Biochemist: What is the target, and where does the binder sit?

Structural biologist: It is the hemin transport protein HemS from Burkholderiales, possibly just one domain of it. An antibody Fv sits against two helical stretches and the neighbouring strands and loops. These structures and binding effects all come from computation, not measurement.

Biochemist: Here is the target sequence: MQPLDKSCVLDLLKDAALEKVSIMAFVGNAGMIQIHSGPVHKIAVMGPWINILDARFNLHLREDHIASAWVVKKPTVDGLVTSVELFDAKGDTIVMFFGERKPGTHELCEWRNVVERVAREGELCAA

And the starting heavy chain (HC) and light chain (LC) variable domains: VH: EVQLQQSGGELAKPGASVKMSCKSSGYDFTLLDMHWAKQAAGAGLEWIGYIDPYDGAAAYNAAFKGKATLAADKSSSTAYMAAAALTSEDSAVYYCAREYRRGLDYWGQGTTLTVSS VL: DVLMTQAPLTLPVSLGDQASISCRSSQALNPDSRIAFLEWYLQKPGQSPALLIYKASNRYSGVPDRFSGSGSGTDFTLKISRVEAEDLGVYYCFQSGYLPRTFGGGTKLEIK

Folding the sequences together gives this model.
């Protein structure tokens, strides 16, 4: 797991929209997981909210409730899969982002490229 | 390829108004804020404000409130800046620039405004 | 407004010299994170400004590695390890963390 500065979450979503990278967003709890798959078309910031404002996809994320963000590389039978995972102050998962993929395929190169670029920017706060 | 193409130079009389344009191409115009800056001859850069092209929301440097008005037309991917009640102090090159990572990564070529005496 | 102060105002150099340009802000540019929202621009004669550095230390795409940005809080530095003729012009720092966004006054890099 590699730490990511929480201000980079907006950068990640804007890059995905600009570069037309289809994503998967996982939100859930002990009883369920909701998954959205597809491109991101509009990102808007309204006070503390980072918003995805698509016709069939409304996600409203409180930037000020993100306690930590992480890049996670997961070995799978389909190769490495990269996620960006957000956690609240209690250590509970807020949301996980992946590049869109089908089982049996490698992750999108464009997703991996966006995440790696944003992660390098986030590491510079330690220097 | 991202490009910002600004309208041609303007010659205006004191008290007049002008409207200049900044046409974008090579990216989705509605995703990134458009900024404007002023540079008088021999002077530094001065930030005017920005506009969100999606909904037209704008923010201004207090020094330009009442002087400058920003607008955006999504259908033509064009941002506009209007300046009113012109004086010789408004003579300058005006730039549009798109925001990326809060910085200004692509700039238009500039529009020169000359206000005669 | 955040005041951005650059030094020196004019920096005469010989080609091949190291150059160092200072930018100081009237308040910290990174109060909530370790990322400072400070950018550096070069405006060559007769051209539009061009982005060199963003987030204090990240080189923008296509910028030569002889350019480096550093600093945090209120004190920032742009360094050029070996000045080339194409590096001549006016350098501006710019803070993007607060509204209104503000430019430094500029530093002219010129041949002595």
């Amino acid at each position: 797991m590699q730490p990511l500065d929480k201000s980079c979450v907006l950068d990640l979503l804007k890059d995905a929209a600009l570069e037309k990278v289809s994503i998967m967003a996982f939100v859930g709890n002990a009883g369920m997981i909701q998954i959205h798959s597809g491109p991101v078309h509009k990102i808007a910031v309204m006070g503390p909210w980072i918003n995805i404002l698509d016709a069939r996809f409304n996600l409203h994320l409180r930037e000020d409730h993100i306690a930590s963000a992480w890049v996670v590389k997961k070995p799978t039978v389909d190769g490495l899969v990269t996620s960006v995972e957000l956690f609240d102050a209690k250590g509970d998962t807020i949301v996980m982002f992946f590049g869109e993929r089908k089982p049996g395929t490698h992750e999108l190169c464009e997703w991996r490229n966006v995440v790696e670029r944003v992660a390098r920017e986030g590491e510079l706060c330690a220097a | 390829e991202v490009q910002l193409q600004q309208s041609g130079g303007e010659l205006a009389k004191p008290g007049a108004s002008v409207k200049m344009s900044c046409k974008s191409s090579g990216y989705d115009f509605t995703l990134l804020d458009m900024h404007w800056a002023k540079q008088a001859a021999g002077a530094g850069l001065e930030w005017i404000g920005y506009i969100d092209p999606y909904d037209g929301a704008a923010a201004y440097n207090a020094a330009f409130k009442g002087k400058a008005t920003l607008a955006a037309d999504k259908s033509s991917s064009t941002a506009y800046m209007a300046a009113a009640a012109l004086t010789s102090e408004d003579s300058a090159v005006y730039y549009c620039a798109r925001e990326y990572r809060r910085g200004l990564d692509y700039w238009g070529q500039g529009t020169t405004l000359t206000v005669s005496s | 407004d955040v005041l951005m102060t650059q030094a020196p105002l004019t920096l005469p150099v010989s080609l091949g010299d190291q150059a160092s340009i200072s930018c100081r802000s009237s308040q910290a540019l990174n109060p909530d994170s370790r990322i400072a929202f400070l950018e550096w621009y070069l405006q060559k004669p007769g051209q539009s400004p061009a982005l060199l550095i963003y987030k204090a230390s990240n080189r923008y795409s296509g910028v030569p590695d002889r350019f480096s940005g550093s600093g945090s809080g209120t004190d920032f530095t742009l360094k050029i390890s070996r000045v080339e003729a194409e590096d001549l012009g006016v350098y501006y720092c710019f803070q993007s963390g607060y509204l209104p966004r503000t430019f430094g006054g500029g530093t002219k890099l010129e041949i002595k």

Numbering is sequential along each chain. What does the site offer?

Structural biologist: The target's helices present acidic D11, D15 and E121, basic K14 and R117, and hydrophobic L18. Its strands carry K42, M46 and L53, and its loops include D5, H41 and C125. Each variant is compared with the template, meaning the best design so far.

Biochemist: Start with HC G103→A, in CDR-H3. What does the glycine touch?

Structural biologist: It has no steady contact with the target. The change is predicted to be beneficial, and this variant becomes the template. The alanine makes no steady contact either, but the backbone of LC R34 gains a hydrogen bond to target D5. Alanine restricts the backbone more than glycine and may steady the loop, though the contacts don't establish that.

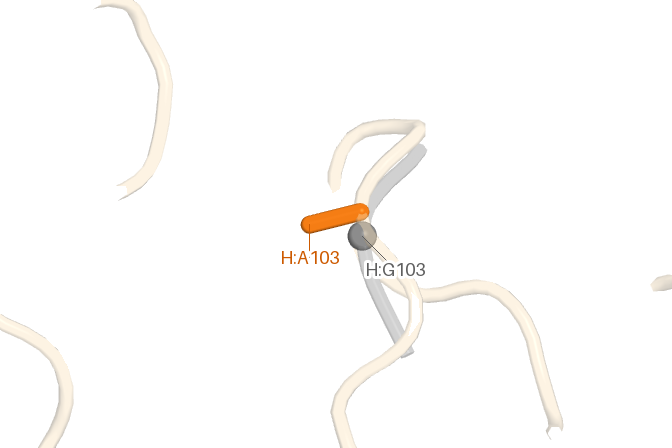
HC G103→A, with no target residue close enough to draw; close-ups show the old side chain in gray, the new one in orange and target residues in blue. Dashes in these pictures mark polar contacts in a single prediction; a bond that most other predictions lack is treated as absent in the text.

Biochemist: What about LC I35→V, in CDR-L1?

Structural biologist: The isoleucine rests against target D5. Shortening it is predicted to be neutral, so the template stays. Valine keeps that contact and also meets target G122, which suggests that a slightly smaller branched side chain fills the space about equally well.

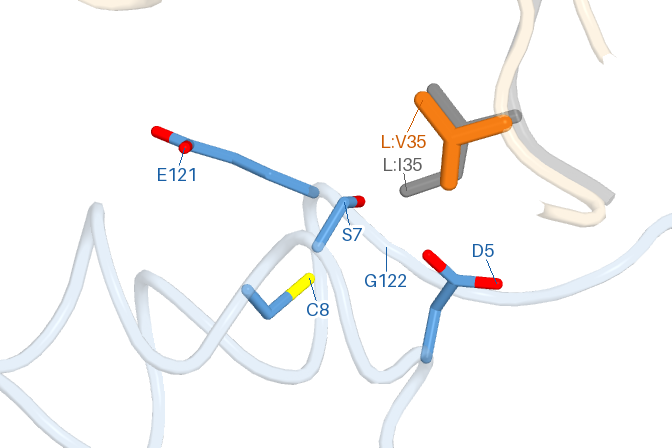
LC I35→V, with target D5, S7, C8, E121 and G122.

Biochemist: Those surroundings are acidic. How does LC I35→R + LC N58→R fare?

Structural biologist: I35 lies against target D5, and N58, in CDR-L2, against target E121. The pair is expected to hurt and is not kept. R35 forms a salt bridge with D5 and a hydrogen bond to target S7, while R58 only packs against E121. LC R34 loses its backbone hydrogen bond to D5. The new polar contacts may not repay that loss and the cost of confining long, charged side chains, but neither arginine can be singled out.

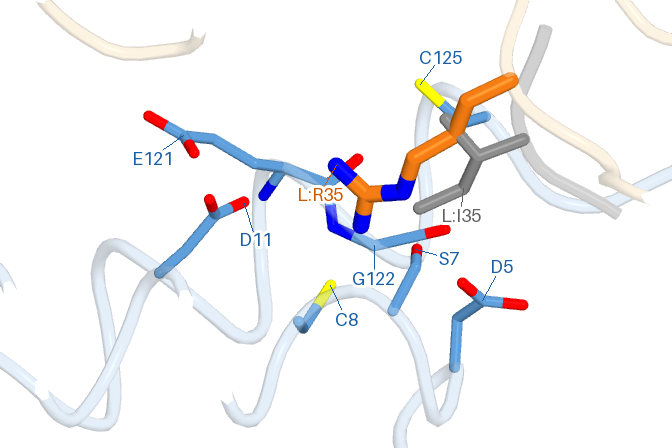
LC I35→R, with nearby target residues including D5, S7, D11 and E121.

Biochemist: And LC R34→V + LC I35→E?

Structural biologist: Besides its backbone bond to target D5, R34 leans on target L124, and I35 contacts D5. This variant ranks far lower and is dropped. The prediction gives no reliable arrangement of the complex, so there are no new contacts to read. Removing a positive charge and adding a negative one near target D5 and E121 could plausibly cause repulsion.

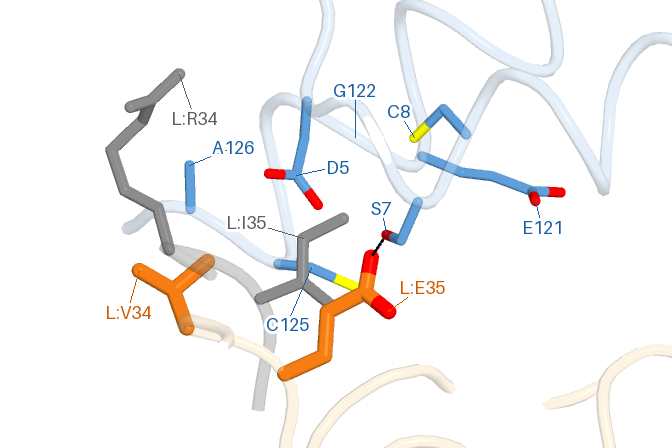
LC R34→V + LC I35→E, with target residues including D5, E121, G122 and C125.

Biochemist: In the same loop, what does LC S33→A do?

Structural biologist: The serine hydrogen-bonds to target D5. Replacing it brings no predicted gain or loss, and the template stands. Alanine has no steady target contact. Elsewhere, HC T30 and HC D52 lose their bonds to target K42, while HC Y54 picks up target L53. The serine's bond seems dispensable, perhaps because water can substitute for it.

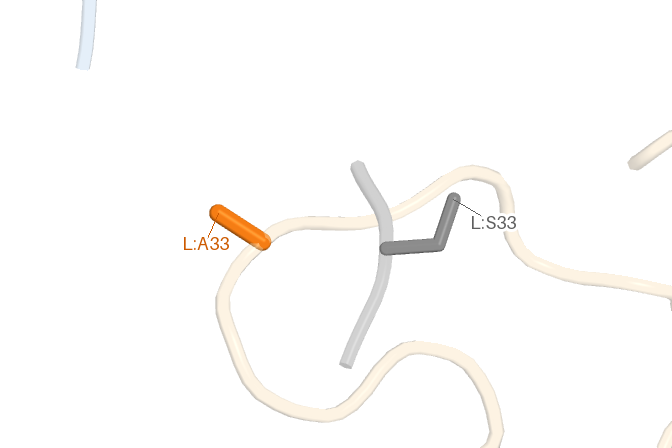
LC S33→A, with the old binder laid onto the new pose and no target residue near enough to draw.

Biochemist: How about LC I35→L?

Structural biologist: Again the isoleucine starts against target D5. The variant ranks about level with the template and is not adopted. Leucine touches target D5 and G122, as valine does, and LC K55 loses its salt bridge to target E121. The exact branching of this aliphatic side chain appears to matter little.

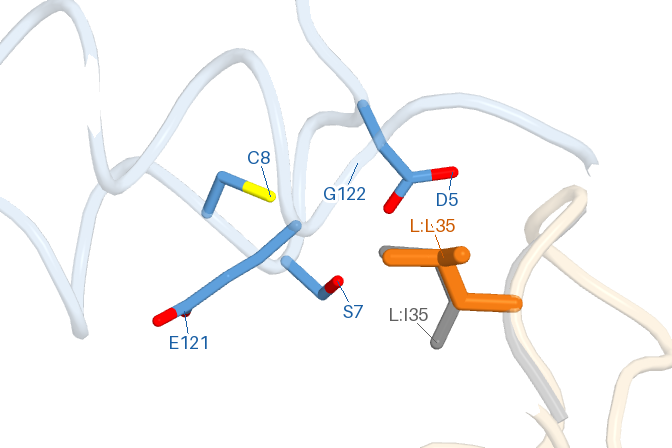
LC I35→L, with target D5, S7, C8, E121 and G122.

Biochemist: What happens with LC D32→S + LC S33→N?

Structural biologist: D32 only grazes target K6, and S33 has its hydrogen bond to target D5. Together the changes are predicted to be neutral, leaving the template as it is. Neither new residue holds a steady target contact, although HC Y54 gains packing with target L53 and LC K55 with target E121. This part of CDR-L1 probably contributes little.

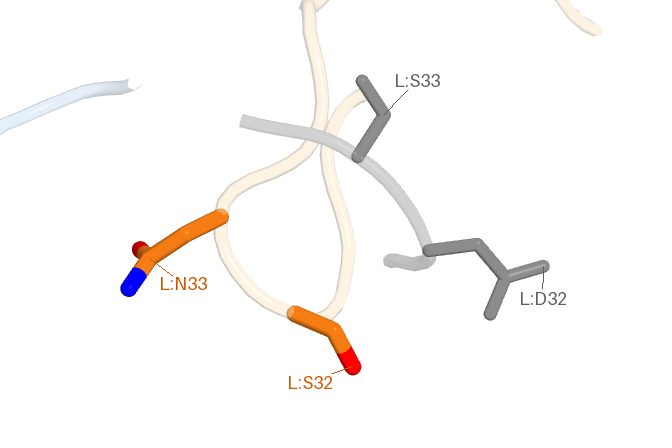
LC D32→S + LC S33→N, with the old binder laid onto the new pose and no target residue within drawing range.

Biochemist: Now one change on each chain: HC R101→Y + LC S57→L.

Structural biologist: R101, in CDR-H3, forms salt bridges with target D11, D15 and E121, despite lying near the like charge of target R117. S57, in CDR-L2, just brushes target C125. The result is a large predicted loss, with no dependable pose, and the variant is discarded. Tyrosine cannot balance that acidic cluster, so losing the arginine is the likelier cause, though the leucine may contribute.

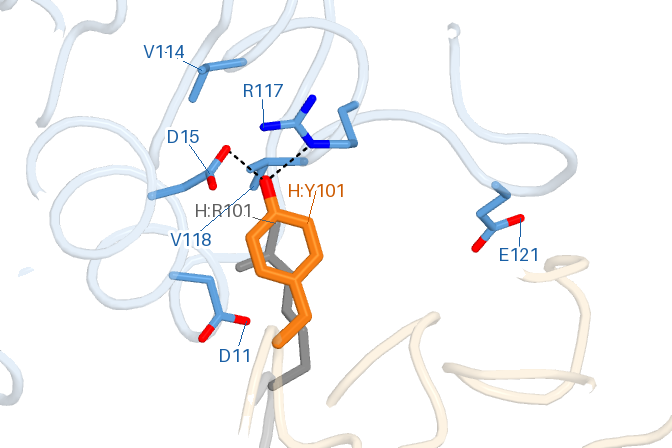
HC R101→Y, with target residues including D11, D15, R117 and E121.

Biochemist: What of HC A58→T + LC I35→V?

Structural biologist: A58, in CDR-H2, has no steady target contact, and I35 sits on target D5. The ranking is essentially unchanged, so neither is carried forward. Threonine also stays clear of the target, valine again meets target D5 and G122, and HC L31 loses touch with target A17. Since valine alone is neutral, the threonine probably does little.

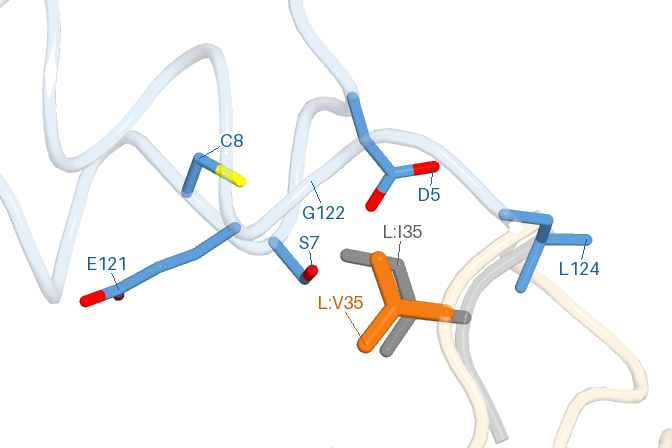
LC I35→V, with target residues including D5, G122 and L124.

Biochemist: And HC L31→R + HC Y100→F?

Structural biologist: L31, in CDR-H1, packs against target A17 and L18. Y100, in CDR-H3, lies against target D15 and L18 and hydrogen-bonds to D15. The combination is predicted to be deleterious and is set aside. R31 still touches L18 and makes hydrogen bonds to target H41 and the backbone of target V40. F100, lacking the hydroxyl, retains only L18. HC R101 also loses its salt bridge to target D11, and HC T30 its bond to target K42. The weakened hold on the acidic cluster may outweigh the new bonds, but the two changes cannot be separated.

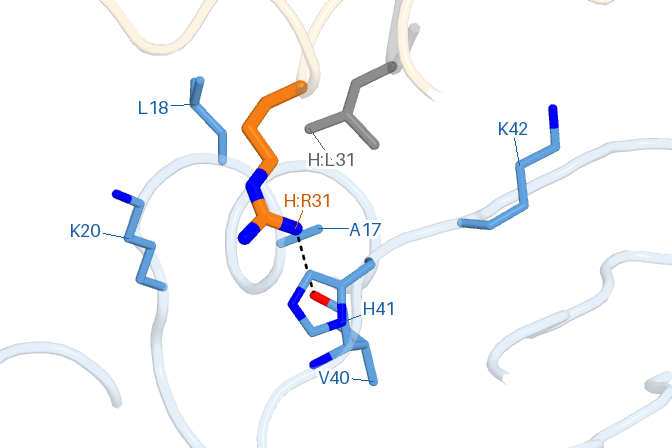
HC L31→R, with target A17, L18, K20, V40, H41 and K42.

Biochemist: How does HC L32→G + HC Y54→F turn out?

Structural biologist: L32, in CDR-H1, contacts target L18, and Y54, in CDR-H2, lies against target K42. This pair is expected to hurt badly and is not kept. No trustworthy pose emerges. Glycine removes a hydrophobic partner for L18 and may loosen the loop, which looks more disruptive than losing a tyrosine hydroxyl, although neither change is tested alone.

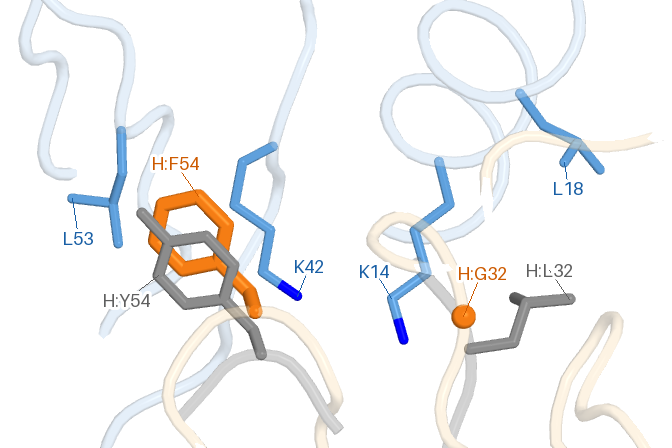
HC L32→G + HC Y54→F, with target K14, L18, K42 and L53.

Biochemist: What about HC D55→I, also in CDR-H2?

Structural biologist: The aspartate makes no steady target contact. This variant ranks higher and becomes the template, retaining HC A103. The isoleucine packs against target M46, while HC L31 lets go of target A17. A nonpolar side chain suits methionine better than a carboxylate does, so the predicted gain probably comes from covering that hydrophobic spot on the strand.

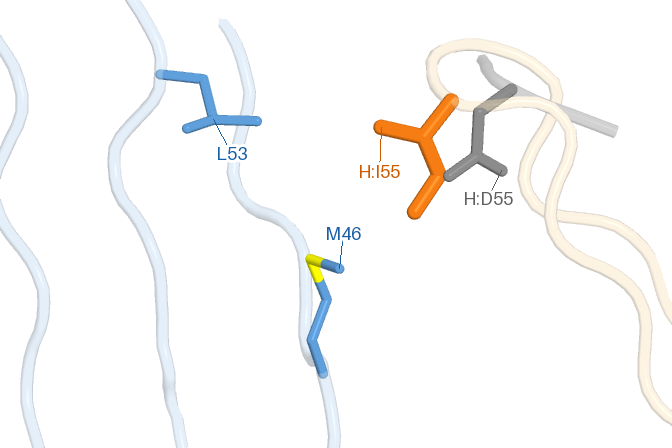
HC D55→I, with target M46 and L53.

Biochemist: On that template, what does LC I35→H do?

Structural biologist: Here the isoleucine touches target D5 and G122. Histidine is predicted to be strongly deleterious, so isoleucine stays. The ring keeps both contacts, but HC T30, L31 and D52 all lose their hold on target K42, while some HC packing appears around target D15, A17 and L18. A rigid, polar ring may fit less well than an aliphatic group and shift the binder. Still, the neutral LC S33→A variant also loses bonds to K42, so the contacts don't explain the size of the drop.

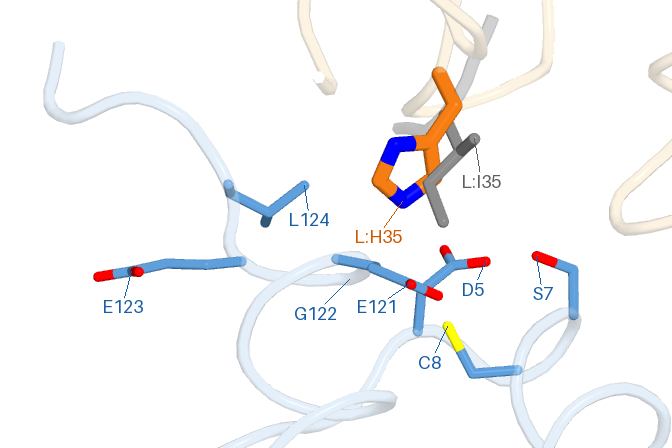
LC I35→H, with target residues including D5, E121, G122 and L124.

Biochemist: And HC D33→E + LC K55→Y?

Structural biologist: D33, in CDR-H1, has no steady target contact. K55, in CDR-L2, forms salt bridges with target D11 and E121. The pair is expected to help, and both changes enter the template. E33 forms a salt bridge with target K14, presumably thanks to its longer reach. Y55 hydrogen-bonds to D11 and packs against D11 and target C125. CDR-L1 also gains contacts: LC N30 bonds to target S7, LC R34 meets target A126, and LC I35 meets C125. Tyrosine may compensate for the lost charge by combining a polar contact with broader packing, but the credit belongs to the pair.

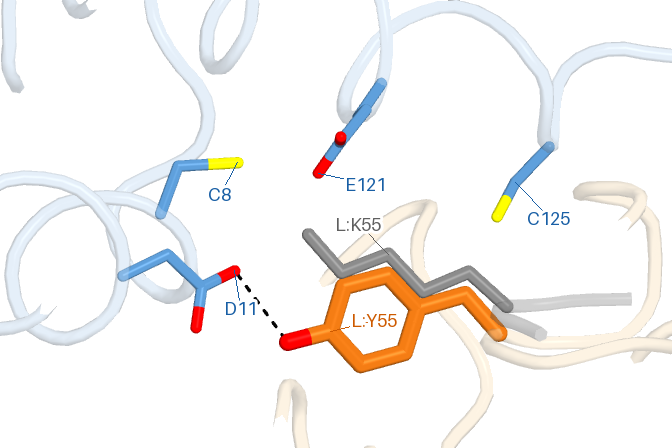
LC K55→Y, with target C8, D11, E121 and C125.

Biochemist: Which design comes out best overall?

Structural biologist: The one carrying HC D33→E + HC D55→I + HC G103→A + LC K55→Y. It ranks far higher than the start, and its predicted interface is confident.

Its sequence is: VH: EVQLQQSGGELAKPGASVKMSCKSSGYDFTLLEMHWAKQAAGAGLEWIGYIDPYIGAAAYNAAFKGKATLAADKSSSTAYMAAAALTSEDSAVYYCAREYRRALDYWGQGTTLTVSS VL: DVLMTQAPLTLPVSLGDQASISCRSSQALNPDSRIAFLEWYLQKPGQSPALLIYYASNRYSGVPDRFSGSGSGTDFTLKISRVEAEDLGVYYCFQSGYLPRTFGGGTKLEIK

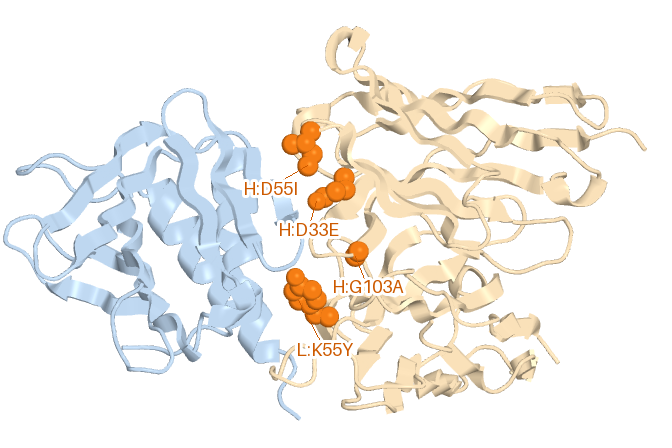
The whole final complex, with the target in pale blue, the binder in pale orange and the side chains that differ from the start as orange spheres.

Biochemist: So what does this target want from a binder?

Structural biologist: The predictions favor an arginine at HC 101 facing target D11, D15 and E121, with the hydroxyl of HC Y100 bonding to D15. They favor leucines at HC 31 and 32 over target L18, and HC T30, D52 and Y54 surround target K42 in the best model. Much of that evidence comes from paired changes, as does the preference for glutamate at HC 33, reaching target K14, together with tyrosine at LC 55, against target D11 and C125. Single changes support hydrophobic isoleucine at HC 55 beside target M46, and alanine over glycine at HC 103.

LC 35 does best with an aliphatic side chain such as isoleucine, valine or leucine, while LC 32 and 33 look tolerant. The predictions argue against histidine at LC 35 and, less directly, against charge there, against stripping the side chain from HC 32, and against giving up the arginine that faces the acidic cluster.